# Designing a nanobody against ClpS

The target is the Clp protease protein ClpS from the Bacteroidota/Chlorobiota group.

Target sequence: MQQTEEITSPVDIDTTTSGFTLILFNDAHHEFDEVINQVMLATGYGYDKAESITLEAHNKGRAAVIAGELDKCLSVQSVLEEIALRTSIEVNA

Starting nanobody, numbered sequentially along the chain: QVQLQESGGGLVQPGGSLRLSCSASGSDFRFNVMGWYRQALGKQRELVANIFRSGRPNYIDSVKGRFTISRDNAKNMVYLQMNSLKPEDTAVYFCNAIHMLGFDPGNDEEYWGQGTQVTVSS

Backbone model:
């Protein structure tokens, strides 16, 4: 029996005060824990925040990683893509 | 073979407390999510609380402030401290654990215990 299970990662990435948001997408070929480690490396976040972002992308297909200036988003994106993770940078309104 | 075993259920008066424990055996990995569900007679099983490997907990509204979930990652154990128990908390409580192997839900491994009865009656 499949139960509806709420596995939530309520990581609050504030997209209302910045120009850009970096998005991470899930995929079928990375190991879960290697993604956590790469998010930590790319952002400098602690394990719990990186875990929450990774859980959200795993569960919902995508998660916001960081919001801010374009240079910061590009820097973080570069590190995530070192292991071929799929990302995009979206312009905030 | 992964097995989840609950303990700590029983009969308690309203306002009382119980502490549920769940141990996982047969695994050499730490579960990404562990938690507790409950099923009252004639009702659907519902989430009560879960907790991430980091220790970040989540609760349904009806138990916030009364129940506390915790886990011991080294021992693959999860606990539910239930305080201020009410008759409506009467249910079978099931331990649940999820092992996430990949970066998508298609490879998740979900495990359930057999359940432990909690009865709150005056």
């Amino acid at each position: 029996m499949q139960q509806t299970e709420e596995i939530t990662s309520p990581v609050d990435i504030d997209t209302t005060t910045s120009g850009f948001t970096l998005i991470l997408f899930n995929d079928a070929h990375h190991e879960f824990d290697e993604v956590i480690n790469q998010v930590m490396l790319a952002t400098g976040y602690g394990y719990d925040k990186a875990e929450s972002i990774t859980l959200e992308a795993h569960n919902k297909g995508r998660a916001a990683v960081i919001a801010g200036e374009l240079d910061k988003c590009l820097s973080v994106q570069s590190v995530l893509e070192e292991i071929a993770l799929r990302t995009s940078i979206e312009v905030n309104a | 073979q992964v097995q989840l075993q609950e303990s700590g259920g029983g009969l308690v008066q309203p306002g009382g407390s119980l502490r549920l424990s769940c141990s996982a055996s047969g695994s050499d990995f730490r579960f990404n999510v562990m938690g507790w569900y409950r099923q009252a007679l004639g009702k659907q099983r519902e989430l009560v609380a879960n907790i991430f490997r980091s220790g970040r907990p989540n609760y349904i509204d009806s138990v916030k402030g009364r129940f506390t979930i915790s886990r011991d990652n080294a021992k693959n154990m999860v606990y539910l401290q239930m305080n201020s128990l009410k008759p409506e908390d009467t249910a079978v409580y099931f331990c649940n654990a999820i092992h996430m192997l990949g970066f998508d839900p298609g490879n998740d491994e979900e495990y359930w215990g057999q359940g432990t009865q909690v009865t709150v009656s005056s």

All structures here are computer models, and all effects on binding are predicted from them rather than measured.

## The CDR3 loop

Q: The first trial is D104N. The binder's D104, in CDR3, rests against target D27 and A28 and makes a backbone hydrogen bond to target H58. What does removing its charge do?

A: Predicted binding is unchanged, and the starting design remains the running best. N104 keeps the hydrogen bond but loses the packing, while binder G102 gains a backbone hydrogen bond to target H58. The loss and gain may offset each other.

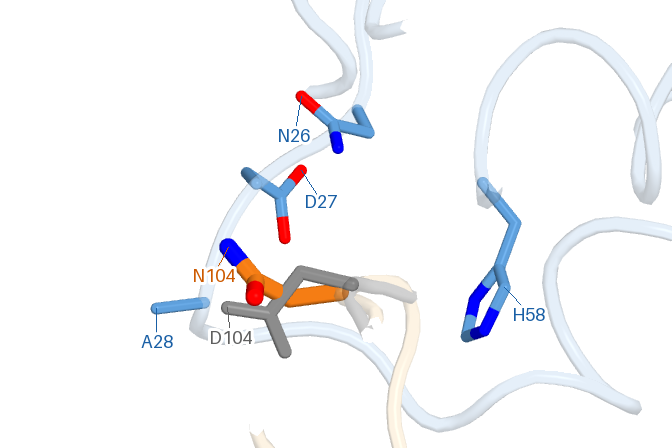
D104N near target N26, D27, A28 and H58, with the old side chain in gray, the new one in orange and target residues in blue. Throughout, dashed lines are the polar contacts of just the one model drawn; the text goes by what most predictions agree on, which may be fewer bonds.

Q: Binder F103 sits among target L24, F25, N26, H30, V35, T54, A57, H58 and L85, and its backbone hydrogen-bonds to those of target D27 and H30. How does F103G fare?

A: It comes out far behind in the prediction, with no reliable placement on the target. Glycine can still form backbone hydrogen bonds, so the likely cost is an emptied, largely hydrophobic pocket, perhaps along with a floppier loop.

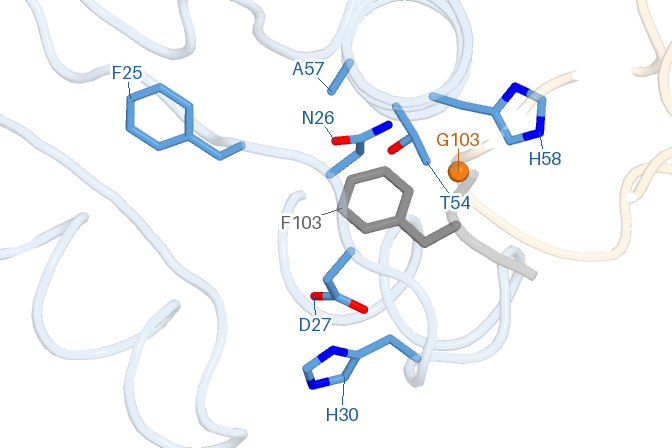
F103G, overlaid on the earlier pose, with target F25, N26, D27, H30, T54, A57 and H58.

Q: F103Y adds a hydroxyl to the binder ring that occupies this pocket. What follows?

A: Predicted binding is greatly reduced. The modelled complex is too uncertain to read contacts from, but the pocket may lack either room or a hydrogen-bond partner for the hydroxyl.

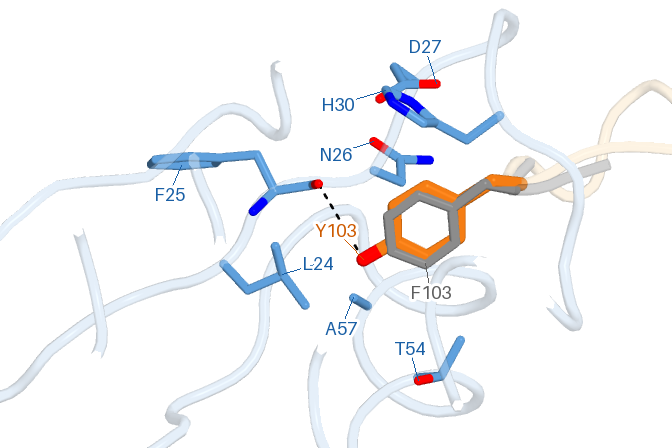
F103Y among target L24, F25, N26, D27, H30, T54 and A57.

Q: Binder L101, also in CDR3, meets target F32 through a hydrogen bond between their backbones. What is the effect of L101P?

A: Predicted binding is greatly improved, and this design becomes the running best. P101 makes the same hydrogen bond, so the contacts do not explain the gain. Proline retains a carbonyl to accept that bond while restricting the backbone, and may hold the loop in its bound shape.

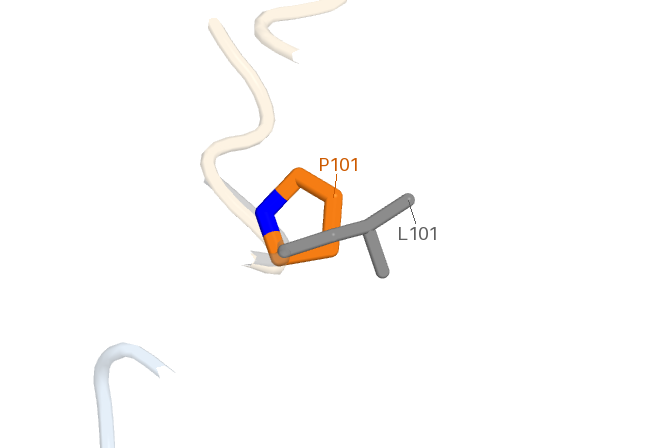
L101P, with no target residue near enough to be drawn.

Q: With P101 carried forward, the next trial is F103H. The binder's phenylalanine still lies against target L24, V35, L85 and their neighbours. How does histidine compare?

A: The variant falls far behind the running best in the prediction and has no dependable bound arrangement. Histidine is aromatic but smaller and more polar, and burying its nitrogens here is probably costly.

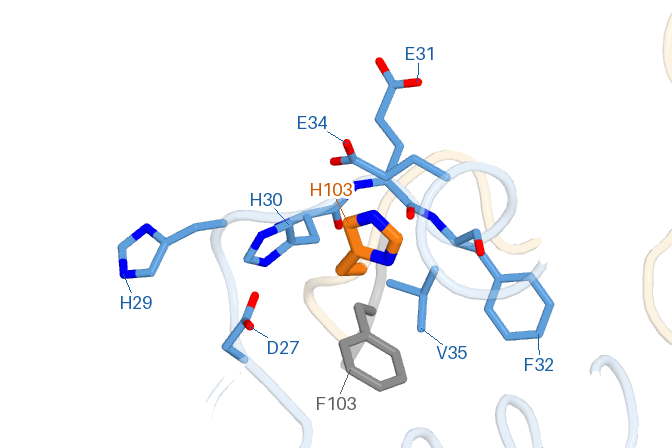
F103H, superimposed on the earlier pose, with target D27, H29, H30, E31, F32, E34 and V35.

## The loops around target F32, D33 and H58

Q: Binder R53, in CDR2, forms a salt bridge with target D33 and a backbone hydrogen bond to target E51. Binder P101 bonds to the backbone of target F32, and binder D104 contacts target D27, A28 and H58. What does R53K/P101G/D104N do?

A: It greatly reduces predicted binding. K53 keeps the salt bridge but not the hydrogen bond, G101 only grazes the target, and N104 retains just its bond to H58. Nearby contacts also shift: binder S54 loses its backbone bond to target E51, and binder N32 gains a hydrogen bond to target D33. Trading rigid proline for flexible glycine is a plausible cause, though this trial cannot separate the substitutions.

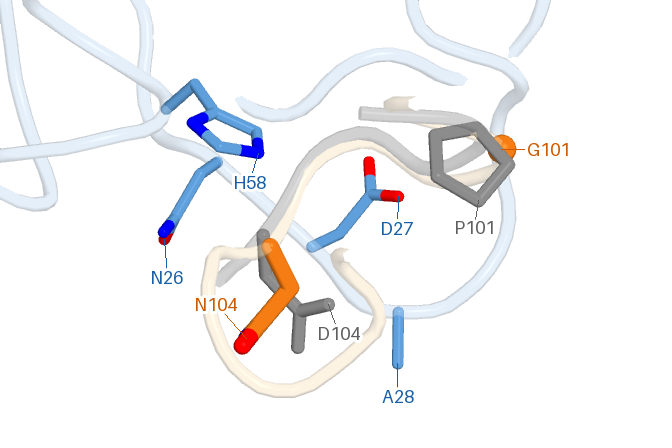
D104N and P101G with target N26, D27, A28 and H58.

Q: P101L/F103T/D104G changes the binder residues that bond to target F32, fill the pocket and lean on target D27 and A28, respectively. Where does this combination land?

A: It lands far behind in the prediction, without a trustworthy model of the complex. It undoes the helpful proline and puts a small polar side chain at 103. Either could contribute, as could the added glycine.

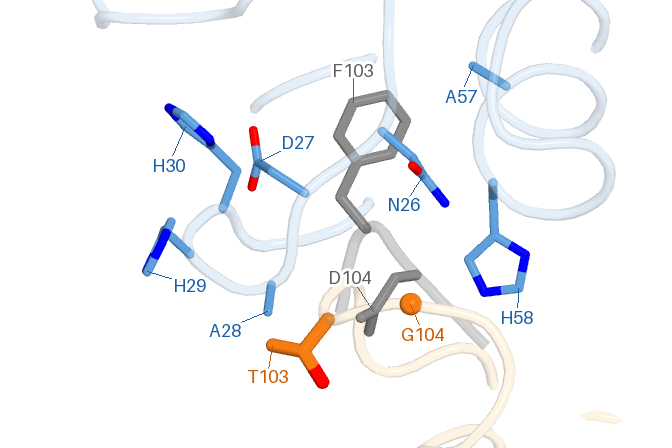
F103T and D104G, overlaid on the earlier pose, with target N26, D27, A28, H29, H30, A57 and H58.

Q: Binder M100, in CDR3, lies across target F32, L55 and H58. What happens with M100H?

A: Predicted binding is sharply reduced, and no clear binding mode emerges. Methionine's flexible, nonpolar chain probably moulds to this surface in a way that a rigid, polar ring cannot.

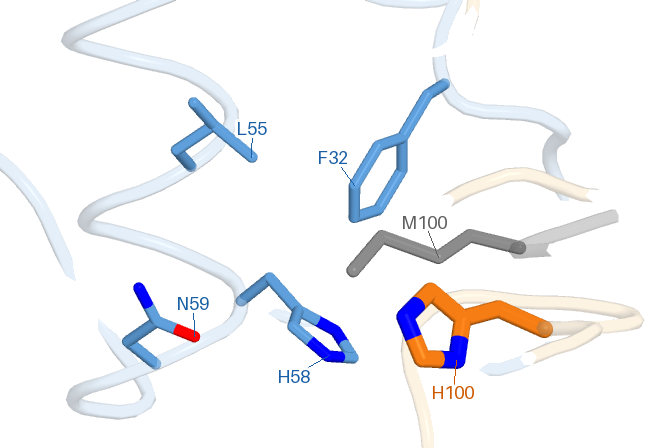
M100H beside target F32, L55, H58 and N59.

Q: In CDR1, the binder's N32 only brushes the target's F32 and E51. How does N32F turn out?

A: It comes out far behind in the prediction. The new phenylalanine finds no lasting target contact, and binder S54 loses its packing against target D48 and its hydrogen bonds to target E51. The bulky ring may push the neighbouring CDR2 out of position.

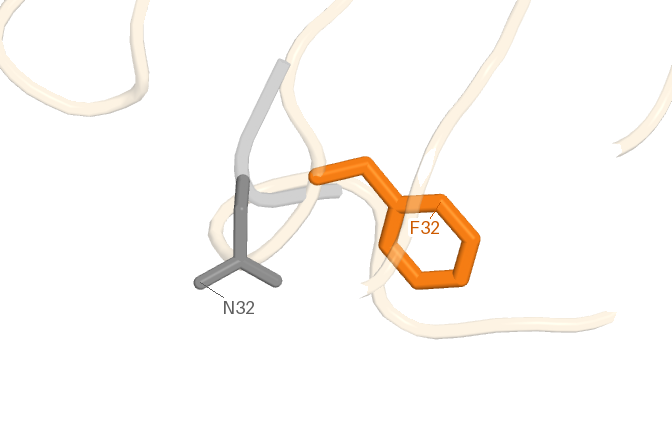
N32F, with the earlier binder overlaid on the new pose and no target residue near enough to be drawn.

Q: Binder R53 pairs with target D33, binder M100 covers target F32, L55 and H58, and binder D108, in CDR3, hydrogen-bonds to that same histidine. What comes of R53L/M100F/D108G?

A: Predicted binding is greatly reduced, leaving the nanobody's position uncertain. The substitutions remove the groups behind a salt bridge and a hydrogen bond while adding bulk at 100. The share of each in the loss is unknown.

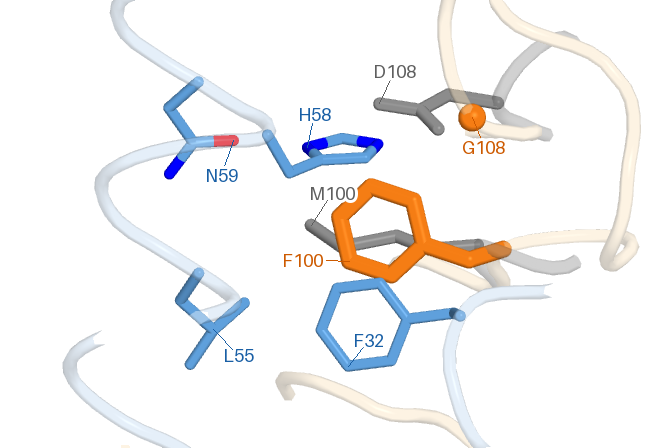
M100F and D108G, superimposed on the earlier pose, with target F32, L55, H58 and N59.

Q: D108K alone reverses the charge of the binder side chain that hydrogen-bonds to target H58. What is the result?

A: The design drops far behind in the prediction, and no convincing complex is modelled. Aspartate can accept a hydrogen bond from histidine, whereas a charged lysine side chain cannot. Its length and charge might also disturb the shape of CDR3.

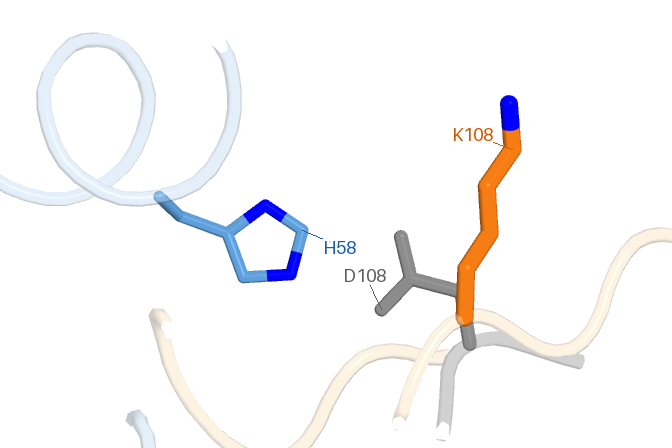
D108K, overlaid on the earlier pose, with target H58.

Q: Binder G102, between P101 and F103, makes only glancing contact with target H30, E31, F32 and H58. How does G102K fare?

A: Predicted binding is improved, and K102 joins P101 in the running best. The lysine skims the same target residues plus A28 and H29, while binder D104 stops packing against target D27. No firm new contact explains the gain, though a positive charge may suit the surroundings of the target's acidic D27 and E31.

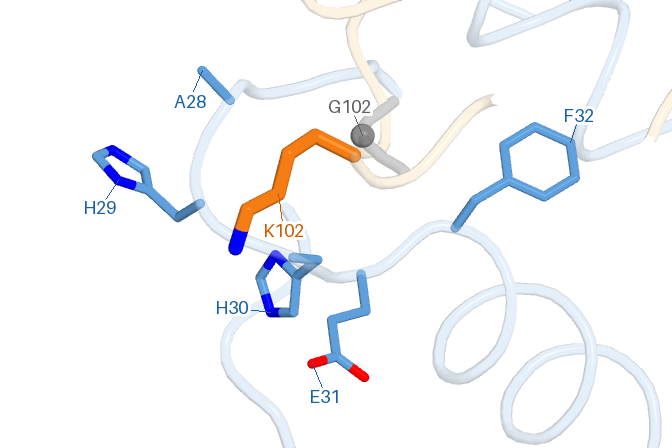
G102K, with the earlier binder overlaid on the new pose, beside target A28, H29, H30, E31 and F32.

## The CDR2 patch and the pocket around binder F103

Q: Binder F52, in CDR2, rests on E51 and L55 of a target helix. What does F52Y do?

A: Predicted binding is essentially unchanged, so the running best keeps F52. Y52 holds both contacts and also reaches target T8. This site appears to have room for a hydroxyl without gaining much from it.

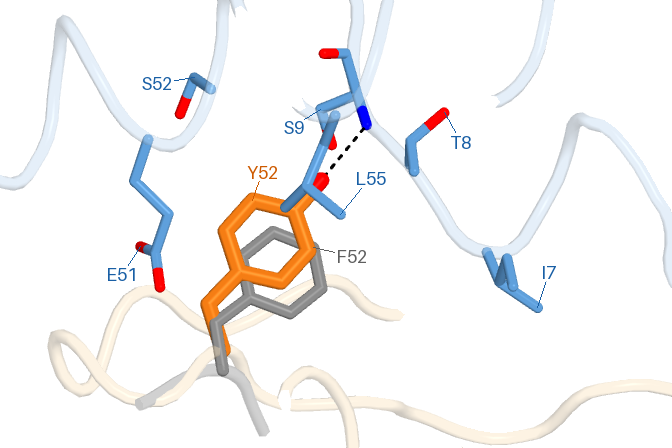
F52Y with target I7, T8, S9, E51, S52 and L55.

Q: Further along CDR2, binder R56 forms a salt bridge with target D48 in the running best. What follows from R56W?

A: The two designs come out about level in the prediction, and the substitution is not kept. W56 has no persistent target contact, while binder K102 gains a backbone hydrogen bond to target H58. The salt bridge may be worth little, as is common for charge pairs exposed to water.

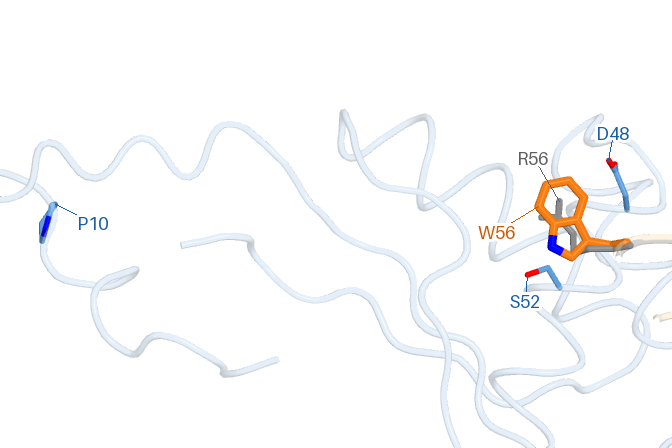
R56W near target P10, D48 and S52.

Q: Binder F103 retains its pocket contacts and now packs against target D27 as well. What is the effect of F103R?

A: Predicted binding is greatly reduced, with no settled position for the binder. Although acidic target residues lie nearby, entering the pocket would probably force arginine to bury its charge among nonpolar side chains.

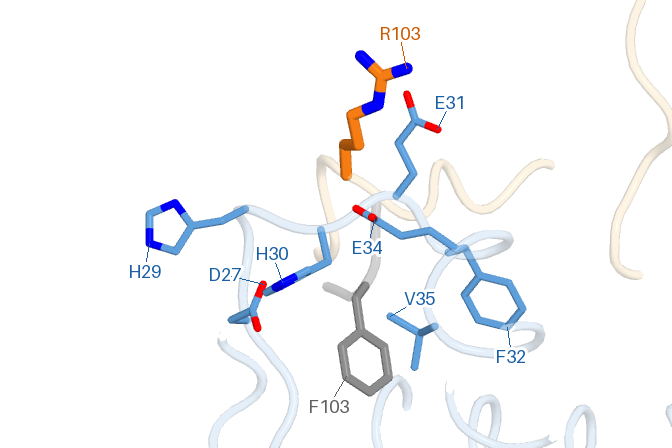
F103R, superimposed on the earlier pose, with target D27, H29, H30, E31, F32, E34 and V35.

Q: Binder S54, in CDR2, nestles against target Y47 and D48 and hydrogen-bonds to target E51 through both backbone and side chain. How does S54R compare?

A: Predicted binding stays about the same, and S54 remains. R54 keeps only the Y47 contact, and binder R53 loses its backbone bond to E51. Binder R56, however, now packs against target D48 and forms a salt bridge with target E51, which may compensate.

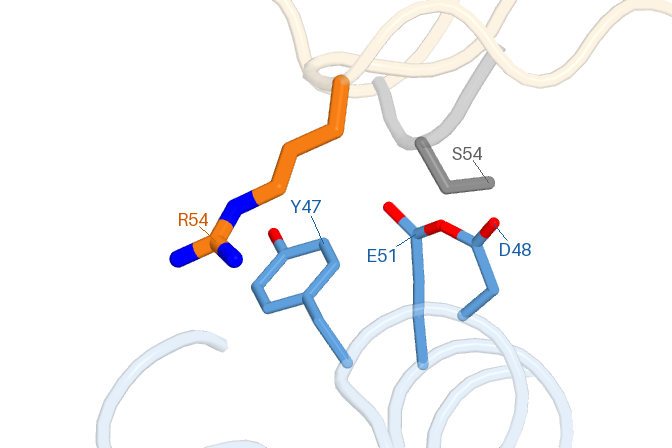
S54R beside target Y47, D48 and E51.

Q: This trial makes F103H in the design carrying K102, where the binder's phenylalanine still sits among target L24, V35, A57 and L85. What happens in this setting?

A: Histidine again comes out far behind in the prediction and yields no reliable complex. The neighbouring lysine does not appear to relieve the mismatch between a polar ring and this pocket.

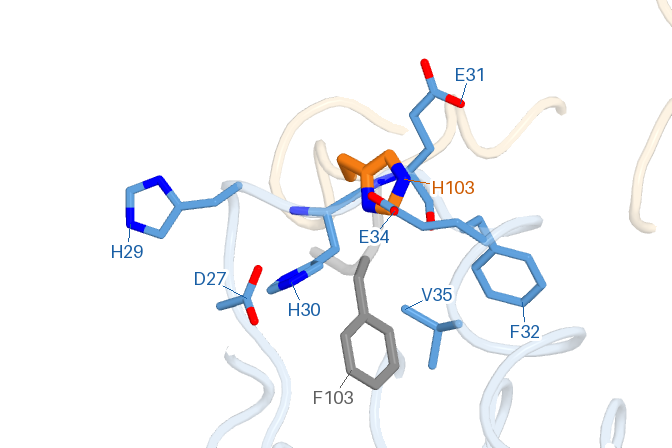
F103H, overlaid on the earlier pose, near target D27, H29, H30, E31, F32, E34 and V35.

Q: In CDR2, binder F52 touches target E51 and L55, binder R56 pairs with target D48, and binder P57 has no consistent target contact. What does F52Y/R56I/P57A do?

A: It comes out ahead in the prediction and becomes the running best. Y52 adds packing against target I7, I56 rests on target D48 in place of the salt bridge, and the binder's A57 lightly touches target S9. F52Y made no clear difference alone, so the gain probably involves the other substitutions or their combination. Together they may let CDR2 settle against the target's N-terminal segment.

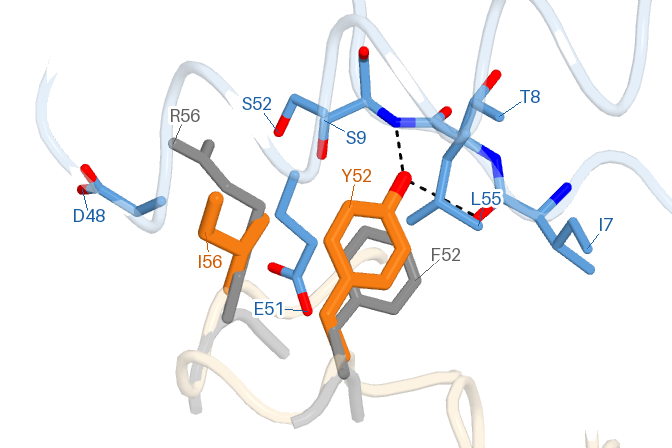
F52Y and R56I with target I7, T8, S9, D48, E51, S52 and L55.

## The whole interface

The best design overall carries F52Y/R56I/P57A/L101P/G102K. Its predicted binding is greatly improved over the start, and its interface is modelled with confidence.

Final sequence: QVQLQESGGGLVQPGGSLRLSCSASGSDFRFNVMGWYRQALGKQRELVANIYRSGIANYIDSVKGRFTISRDNAKNMVYLQMNSLKPEDTAVYFCNAIHMPKFDPGNDEEYWGQGTQVTVSS

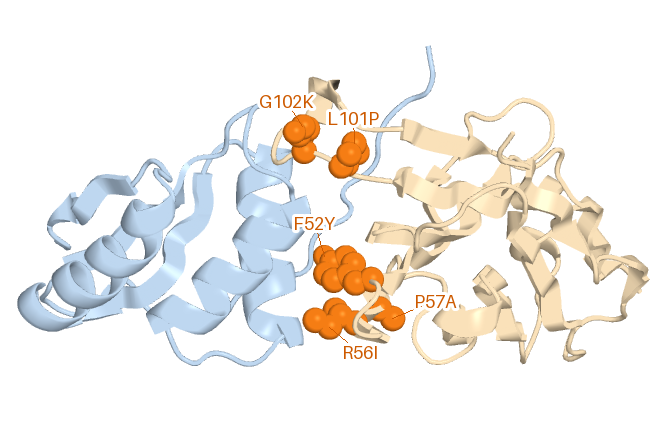
The final complex, with the target in pale blue, the binder in pale orange and the side chains that differ from the start as orange spheres.

The predictions favor a binder anchored by CDR3, with phenylalanine at 103 in the pocket lined by target L24, V35, A57 and L85. Around it, they favor flexible, nonpolar methionine at 100, proline at 101, lysine over glycine at 102, and aspartate at 108 to hydrogen-bond with target H58. Binder position 104 accepts either aspartate or asparagine.

CDR2 allows more variety in the predictions: phenylalanine or tyrosine at 52, serine or arginine at 54, and no need for a charge at 56, with Y52, I56 and A57 together doing best. Binder R53 keeps its salt bridge to target D33 in the final design, though no trial isolates its value.

The predictions argue against small, polar or charged replacements for binder F103, even one as similar as tyrosine. They also disfavor histidine at binder position 100, lysine at 108 and a bulky phenylalanine at 32.